# Designing a minibinder against a phage head completion protein

The target is a phage head completion protein from Eubacteriales, or possibly one domain of it.

Target sequence: MSAIIRNFKPYTLQKRTKKQNKSGQWVYDWEDVKTIDIAIYPANYTILTSANQKYAESTNTGLTPEKDIKAEINRIYVNDNEVYEITFSNPIGKFTQLYLKQVIFNG

Starting binder: DEIERLAKELRELLEQLDEEYEEIRQAFLQQANQLAQQNSEEAIYQLSGNIDIVKAILEEQRERRSQ

Co-folded model of the target and the binder:
């Protein structure tokens, strides 16, 4: 793994899947895909005040060498009380820039 | 104008990165040049996120130098 960015930390990349529960109803669930390195940073004022509602809820930005991350499908698992939802995935050369929304449970 | 301002800021910040960050510098510089020509609100989001990341890396770089 490259040591270029010192704030890289391991996180679990998850994907949303649709499956039937015991009652036959279709529900969404999150499955672990793999561990990836992401450096996560606070978002600045410009991101929070943008006119585009799609990105207005982002709380963080991130950088990862991982490719194939899609906002509609993936999220970042931190622990039982914390995930990052992905609002935008921007490929940049060998890296992916992510806009993230921090979701804290039991807050 | 907003996009041009952000692209200029990003380029100036990228110049401050040490040589160990050369892959980051080149990738972000190439995208900054591309986004500066698009003139769209999506480009503003992309540039702002890139600026945030580079500023954070520069902070880490400065802390290492002061030790």
């Amino acid at each position: 793994m490259s040591a270029i960015i010192r704030n890289f930390k391991p996180y679990t990349l998850q994907k949303r899947t649709k499956k039937q529960n015991k009652s036959g109803q279709w529900v969404y669930d999150w499955e672990d895909v793999k561990t990836i390195d992401i450096a996560i940073y606070p978002a600045n004022y410009t991101i929070l005040t943008s006119a585009n509602q799609k990105y207005a809820e982002s709380t963080n930005t991130g950088l990862t060498p991982e490719k194939d991350i899609k906002a509609e499908i993936n999220r970042i698992y931190v622990n039982d009380n914390e995930v990052y939802e992905i609002t935008f995935s921007n490929p940049i050369g060998k890296f992916t820039q992510l806009y993230l929304k921090q979701v804290i449970f039991n807050g | 104008d907003e996009i041009e301002r952000l692209a200029k800021e990003l380029r100036e910040l990228l110049e401050q990165l040490d040589e160990e960050y050369e892959e980051i510098r080149q990738a972000f510089l190439q995208q900054a040049n591309q986004l500066a020509q698009q003139n769209s609100e999506e480009a503003i989001y992309q540039l702002s996120g890139n600026i945030d990341i580079v500023k954070a890396i520069l902070e880490e770089q400065r802390e290492r130098r002061s030790q």

Every structure and effect described here is a prediction, and none comes from measurement.

## Q46W

What does tryptophan do at position 46, in the binder's third helix?

Result: The swap is predicted to be neutral against the parent, the best design so far. Q46 packs against target F88 and hydrogen-bonds to N90. Tryptophan spreads further, onto target S89, Q97 and Y99, but both it and binder Q31 lose hydrogen bonds to N90, which may cancel the gain. The parent stays.

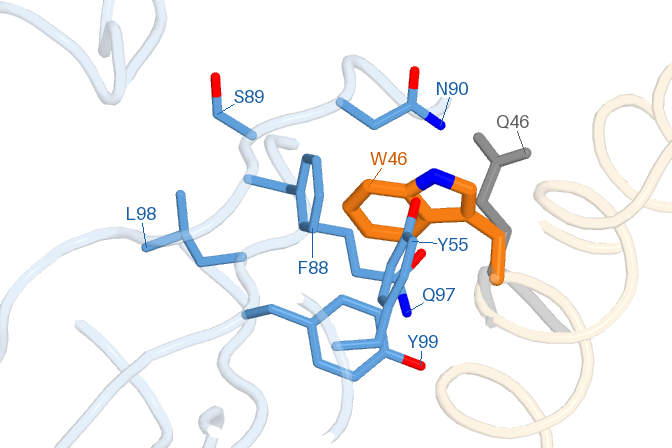
Q46W near target F88, N90, Q97 and Y99, with the old side chain gray, the new one orange and target residues blue. Throughout, dashed lines are the polar contacts of just the one model drawn; the description keeps to bonds found in a majority of the models.

## F28W + E41L

How do a larger ring in helix 2 and a leucine in helix 3 fare?

Result: This variant is a poorer predicted binder and is dropped. F28 rests on target L63 and I92, while E41 only grazes target A51. Tryptophan may be too bulky, but the variant cannot be placed reliably on the target, and neither swap is tested alone.

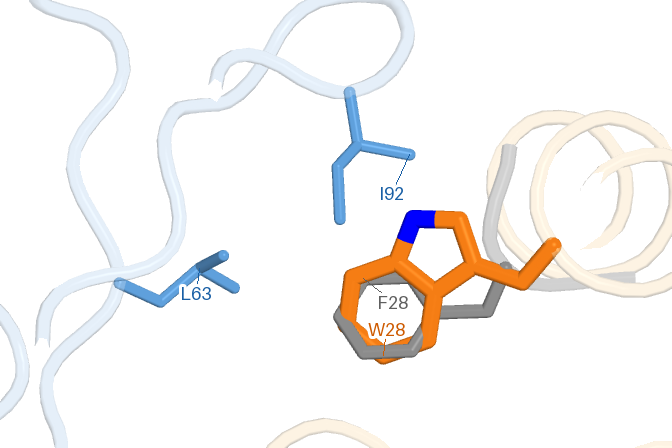
F28W beside target L63 and I92.

## Q31A + N50L

What follows when amides in helices 2 and 3 become nonpolar?

Result: The pair is predicted to strengthen binding and becomes the parent. A31 gives up glutamine's hydrogen bonds to target N90 and the P91 backbone but still touches I92. L50 packs against target Q97, which asparagine only brushed. Closer packing may outweigh the lost bonds, though the credit cannot be divided.

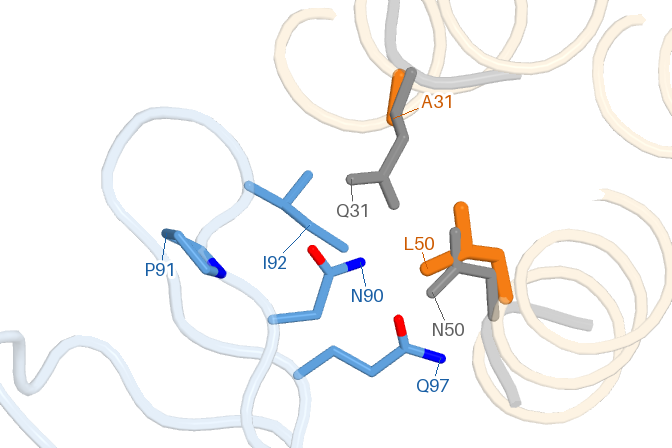
Q31A + N50L with target N90, P91, I92 and Q97.

## I57M

How does a flexible methionine compare with isoleucine in helix 3?

Result: Predicted affinity is about the same, so I57 stays. Isoleucine packs against target I5, whereas methionine only skims target I4, Y41 and L63. The site seems to tolerate a looser nonpolar fit.

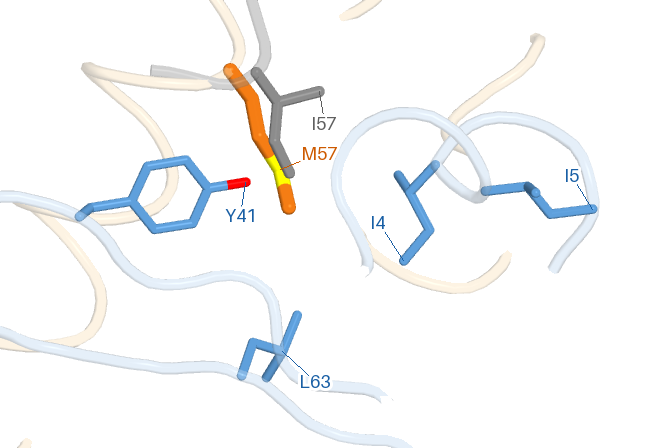
I57M among target I4, I5, Y41 and L63.

## I57Y

What about an aromatic ring at the same position?

Result: Tyrosine is expected to reduce affinity and is not kept. It trades packing on target I5 for a hydrogen bond to target Y41. Since methionine also loses that packing without penalty, the ring's rigid bulk or polar tip is the likelier problem.

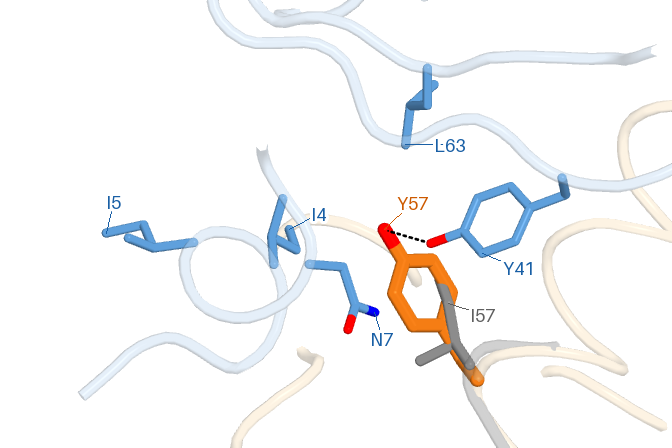
I57Y near target I5, N7 and Y41.

## F28Y + G49Q

What happens when position 28 gains a hydroxyl and position 49, in helix 3, a long side chain?

Result: The combination is computed to be strongly unfavorable and is discarded. In the parent, F28 covers target L63 and I92, and G49 lies close to target I47, Q97 and Y99. A hydroxyl on a nonpolar patch or a crowded glutamine could be responsible, but no dependable pose emerges to settle it.

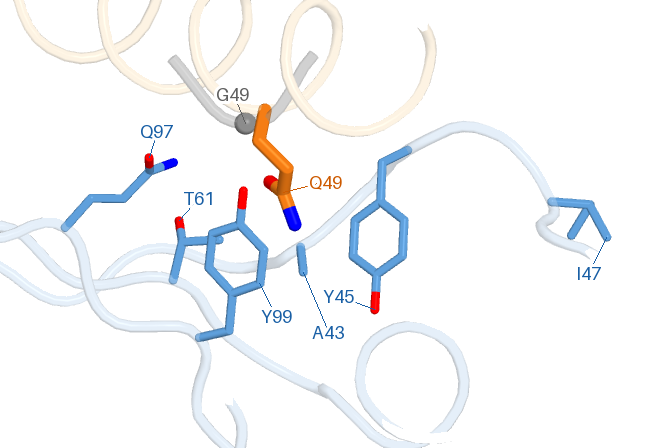
G49Q near target I47, T61, Q97 and Y99.

## E42S + Y45H

How does helix 3 respond to smaller side chains facing target Y55?

Result: The swaps are predicted to be neutral together, and the parent stands. S42 loses glutamate's salt bridge to target K54 but still hydrogen-bonds to Y55. H45 lets go of target S50 and N52, retaining packing on Y55 and a backbone hydrogen bond to Y99. The lost contacts appear dispensable.

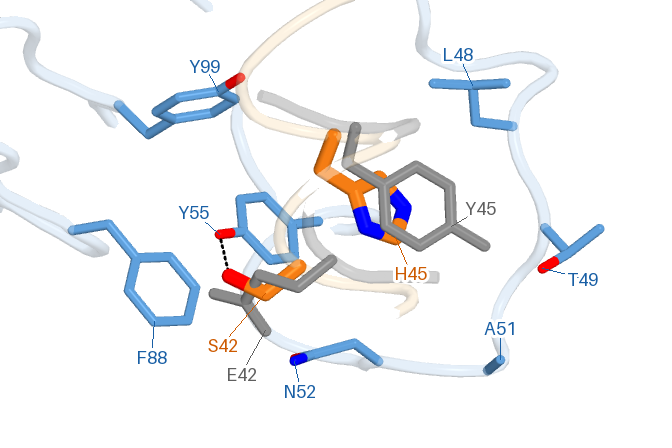
E42S + Y45H near target N52, Y55 and Y99.

## Y45D + Q46R

What do opposite charges do at these neighboring helix 3 positions?

Result: They are predicted to weaken binding greatly and are not retained. D45 keeps the same contacts with target Y55 and Y99 as histidine did. R46 still hydrogen-bonds to target N90 but leaves F88, and binder I53 slips off target Y41. These changes hardly explain so large a drop; partly burying either charge may contribute.

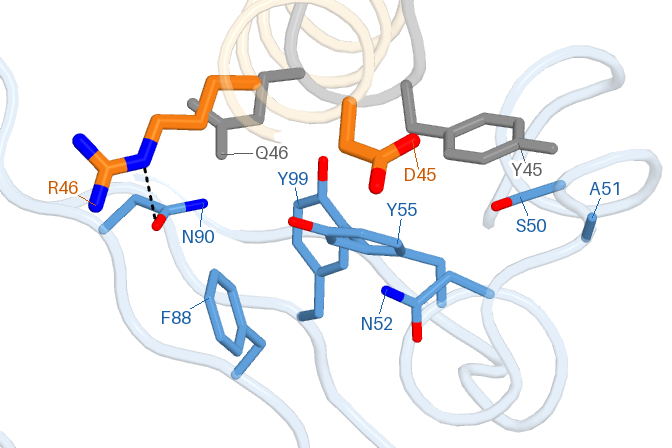
Y45D + Q46R with target S50, Y55, F88, N90 and Y99.

## L50M

How does methionine compare with leucine at position 50?

Result: The swap is computed to be neutral, and L50 remains. Packing moves from target Q97 to I92, suggesting that either nonpolar side chain can serve here.

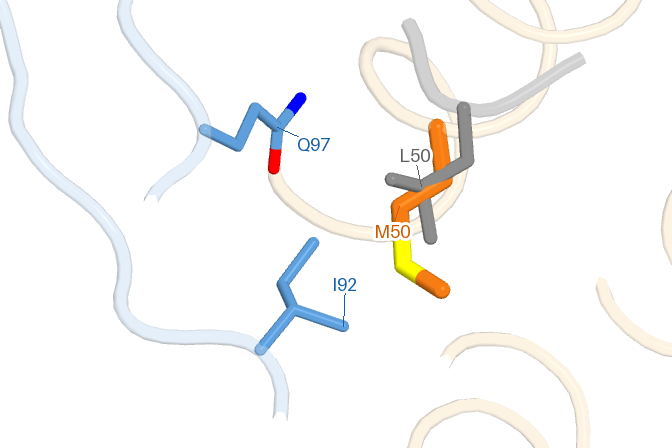
L50M beside target I92 and Q97.

## Y21T + E42P

What comes of a threonine in the loop before helix 2 and a proline in helix 3?

Result: Little change in affinity is expected, so the parent is kept. T21 packs against target I4, which tyrosine only grazed. P42 loses the salt bridge to target K54 and the hydrogen bond to Y55. As with serine, the bridge seems optional, though an accompanying swap could mask its loss.

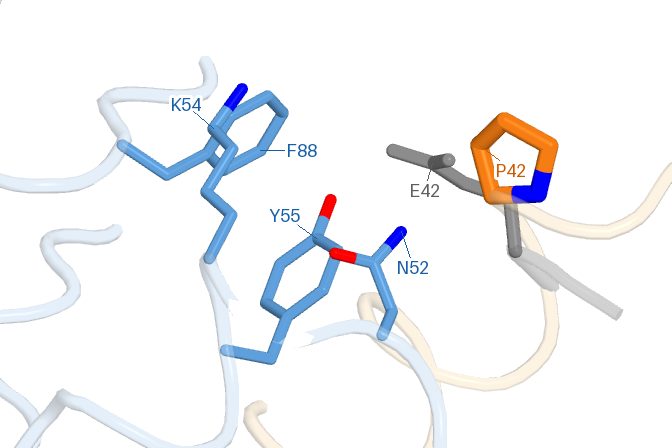
E42P near target K54 and Y55.

## A27S + A31G

What happens when two alanines in helix 2 become serine and glycine?

Result: This variant is a better predicted binder and takes over as parent. Like alanine, S27 packs against target F95, but it also reaches G93 and hydrogen-bonds to the K94 backbone. G31 loses contact with target I92. Serine's grip on the target loop is a plausible cause, although neither swap is isolated.

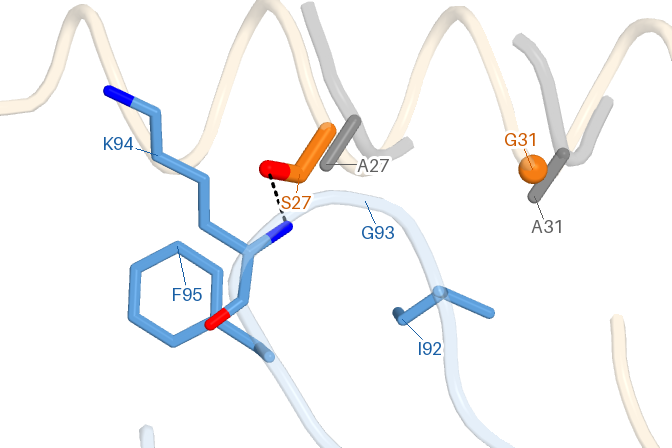
A27S + A31G beside target I92, G93, K94 and F95.

## G31S + E60D

How do a serine at position 31 and a shorter acid in helix 3 fare?

Result: The pair is predicted to be highly deleterious and is dropped. In the parent, G31 has no lasting target contact and E60 packs against target R6. The binder now docks differently, with S31 hydrogen-bonded to the target P42 backbone and D60 against target K94. Aspartate may be too short to hold R6, but serine could also matter.

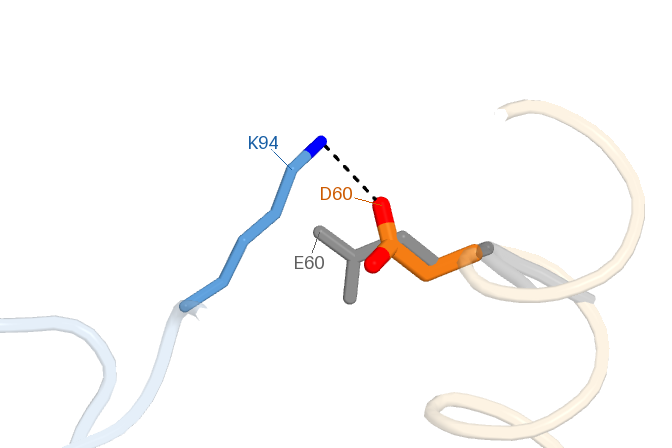
E60D near target K94, with the parent overlaid on the variant's pose.

## I53D + A56M

What if the helix 3 residues facing target Y41 become an acid and a methionine?

Result: A large loss of affinity is expected, and both swaps are discarded. I53 packs against target Y41 and L63, and A56 against Y41. In a changed pose, D53 hydrogen-bonds to target N7, Y41 and the R6 backbone, while M56 lies on target I4 and I5. A charge probably suits the original nonpolar site badly, though methionine's bulk may contribute.

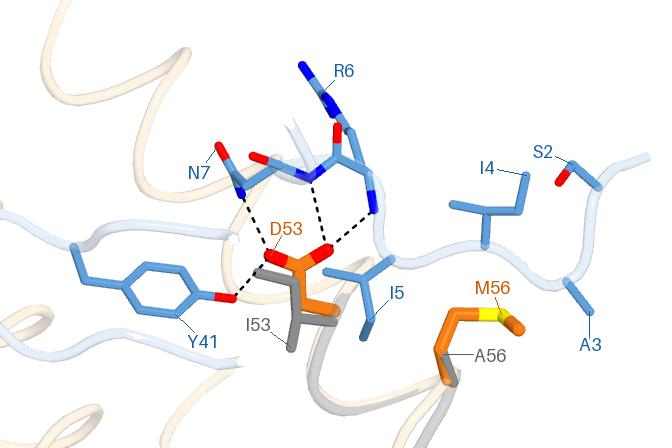
I53D + A56M near target I4, I5, R6, N7 and Y41, with the parent overlaid on the variant's pose.

## E23Q + I24K

What follows when helix 2 loses an acid and gains a lysine?

Result: The variant is a far poorer predicted binder, so the parent stays. E23 forms a salt bridge with target K94 and packs against F95, while I24 touches target I4 and F95. The binder adopts another pose in which neither replacement holds the target. Lost charge pairing and lost nonpolar packing could both matter.

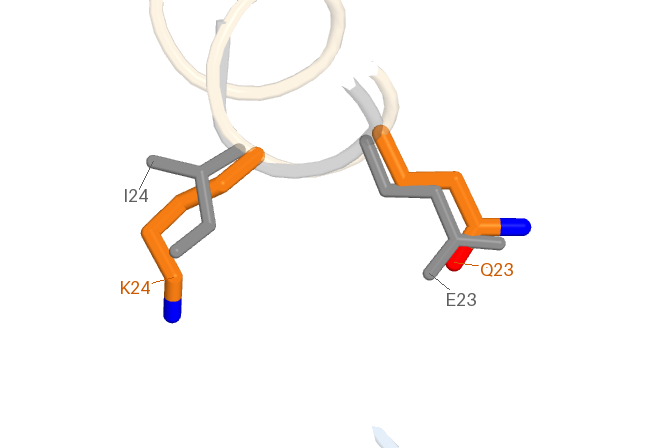
E23Q + I24K, with the parent overlaid on the variant's pose.

## E23N

What does a short amide at position 23 do by itself?

Result: This single swap is computed to be strongly unfavorable and is not kept. The contacts with target K94 and F95 vanish, the pose shifts, and N23 only brushes target Y99. Binder I24 and S48 also lose packing, suggesting that glutamate helps position the whole binder.

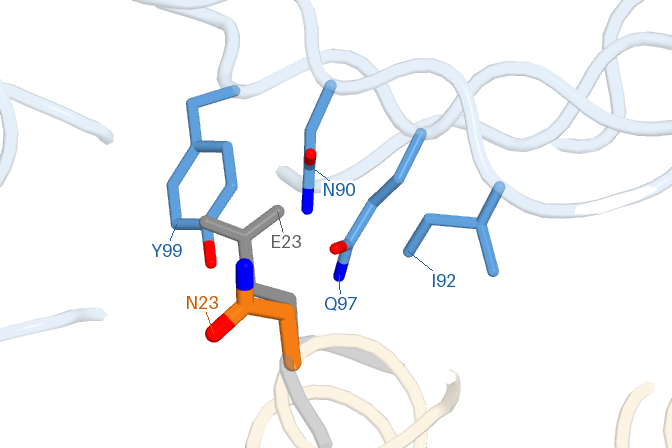
E23N near target Q97 and Y99, with the parent overlaid on the variant's pose.

## E23I

And a nonpolar side chain at position 23?

Result: Isoleucine is predicted to weaken binding, so E23 remains. The binder docks differently, placing I23 on target Y55 and F88. Every replacement tried here removes the negative charge and alters the pose, which points to the K94 salt bridge as an anchor.

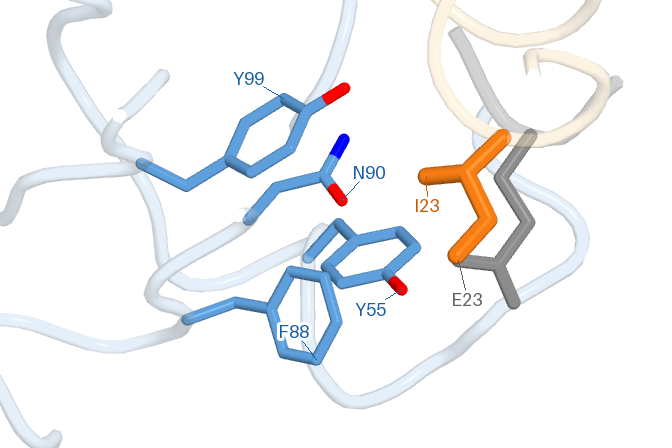
E23I near target Y55 and F88, with the parent overlaid on the variant's pose.

## G49S

What does serine do in place of the glycine in helix 3?

Result: The swap is expected to enhance affinity and is carried forward. Glycine only skims target Q97 and Y99, whereas serine hydrogen-bonds to both and packs against T61. Binder Q46 and S48 also gain hydrogen bonds, to target Y55 and N44 respectively, though some packing is lost elsewhere. A small hydroxyl side chain seems to fit a space where glutamine may have been too long.

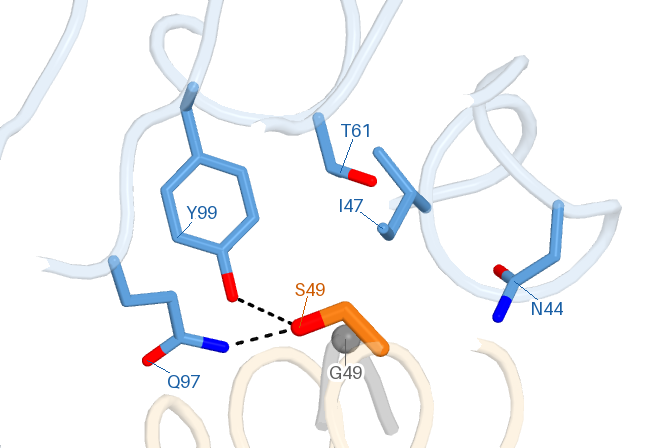
G49S among target T61, Q97 and Y99.

## E60R

What is the effect of reversing the charge at position 60?

Result: Arginine is predicted to be deleterious and is not adopted. E60 packs against target R6 and hydrogen-bonds to its backbone, while R60 bonds to target N7 instead. Binder E63 loses its salt bridge to R6, and binder R64 comes near that like charge. Repulsion probably contributes.

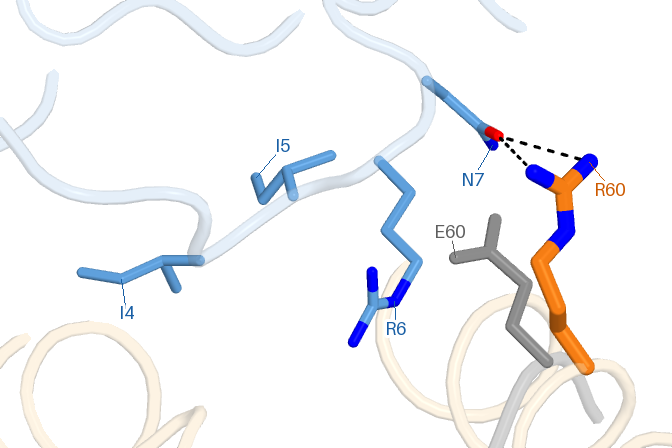
E60R near target R6 and N7.

## The final design

The best design carries A27S + Q31G + G49S + N50L. It is a far better predicted binder than the start, and its interface is modelled with confidence.

Final sequence: DEIERLAKELRELLEQLDEEYEEIRQSFLQGANQLAQQNSEEAIYQLSSLIDIVKAILEEQRERRSQ

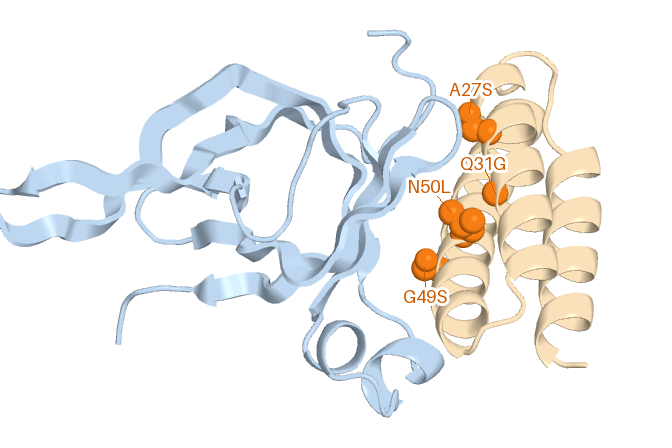
The final complex, with the target pale blue, the binder pale orange and side chains that differ from the start as orange spheres.

## What this target wants

In binder helix 2, the predictions favor E23 paired with target K94, nonpolar I24 and F28 over target I5, F95, L63 and I92, and a small polar S27 reaching the K94 backbone. Position 31 needs no contact of its own.

In helix 3, they favor serine at 49 for hydrogen bonds to target Q97 and Y99, leucine or methionine at 50, I53 and A56 against target Y41, and isoleucine or methionine at 57. Binder S48 and D52 bond to target N44, though neither is varied, and glutamates at 60 and 63 complement target R6. Positions 42, 45 and 46 tolerate some change, with a ring at 45 in every favored or neutral variant.

The predictions argue against replacing E23, placing tyrosine at 57 or putting arginine at 60. On the weaker evidence of paired swaps, they also disfavor larger rings at 28, a long side chain at 49, a shorter acid at 60, and new charges at 24, 45, 46 or 53.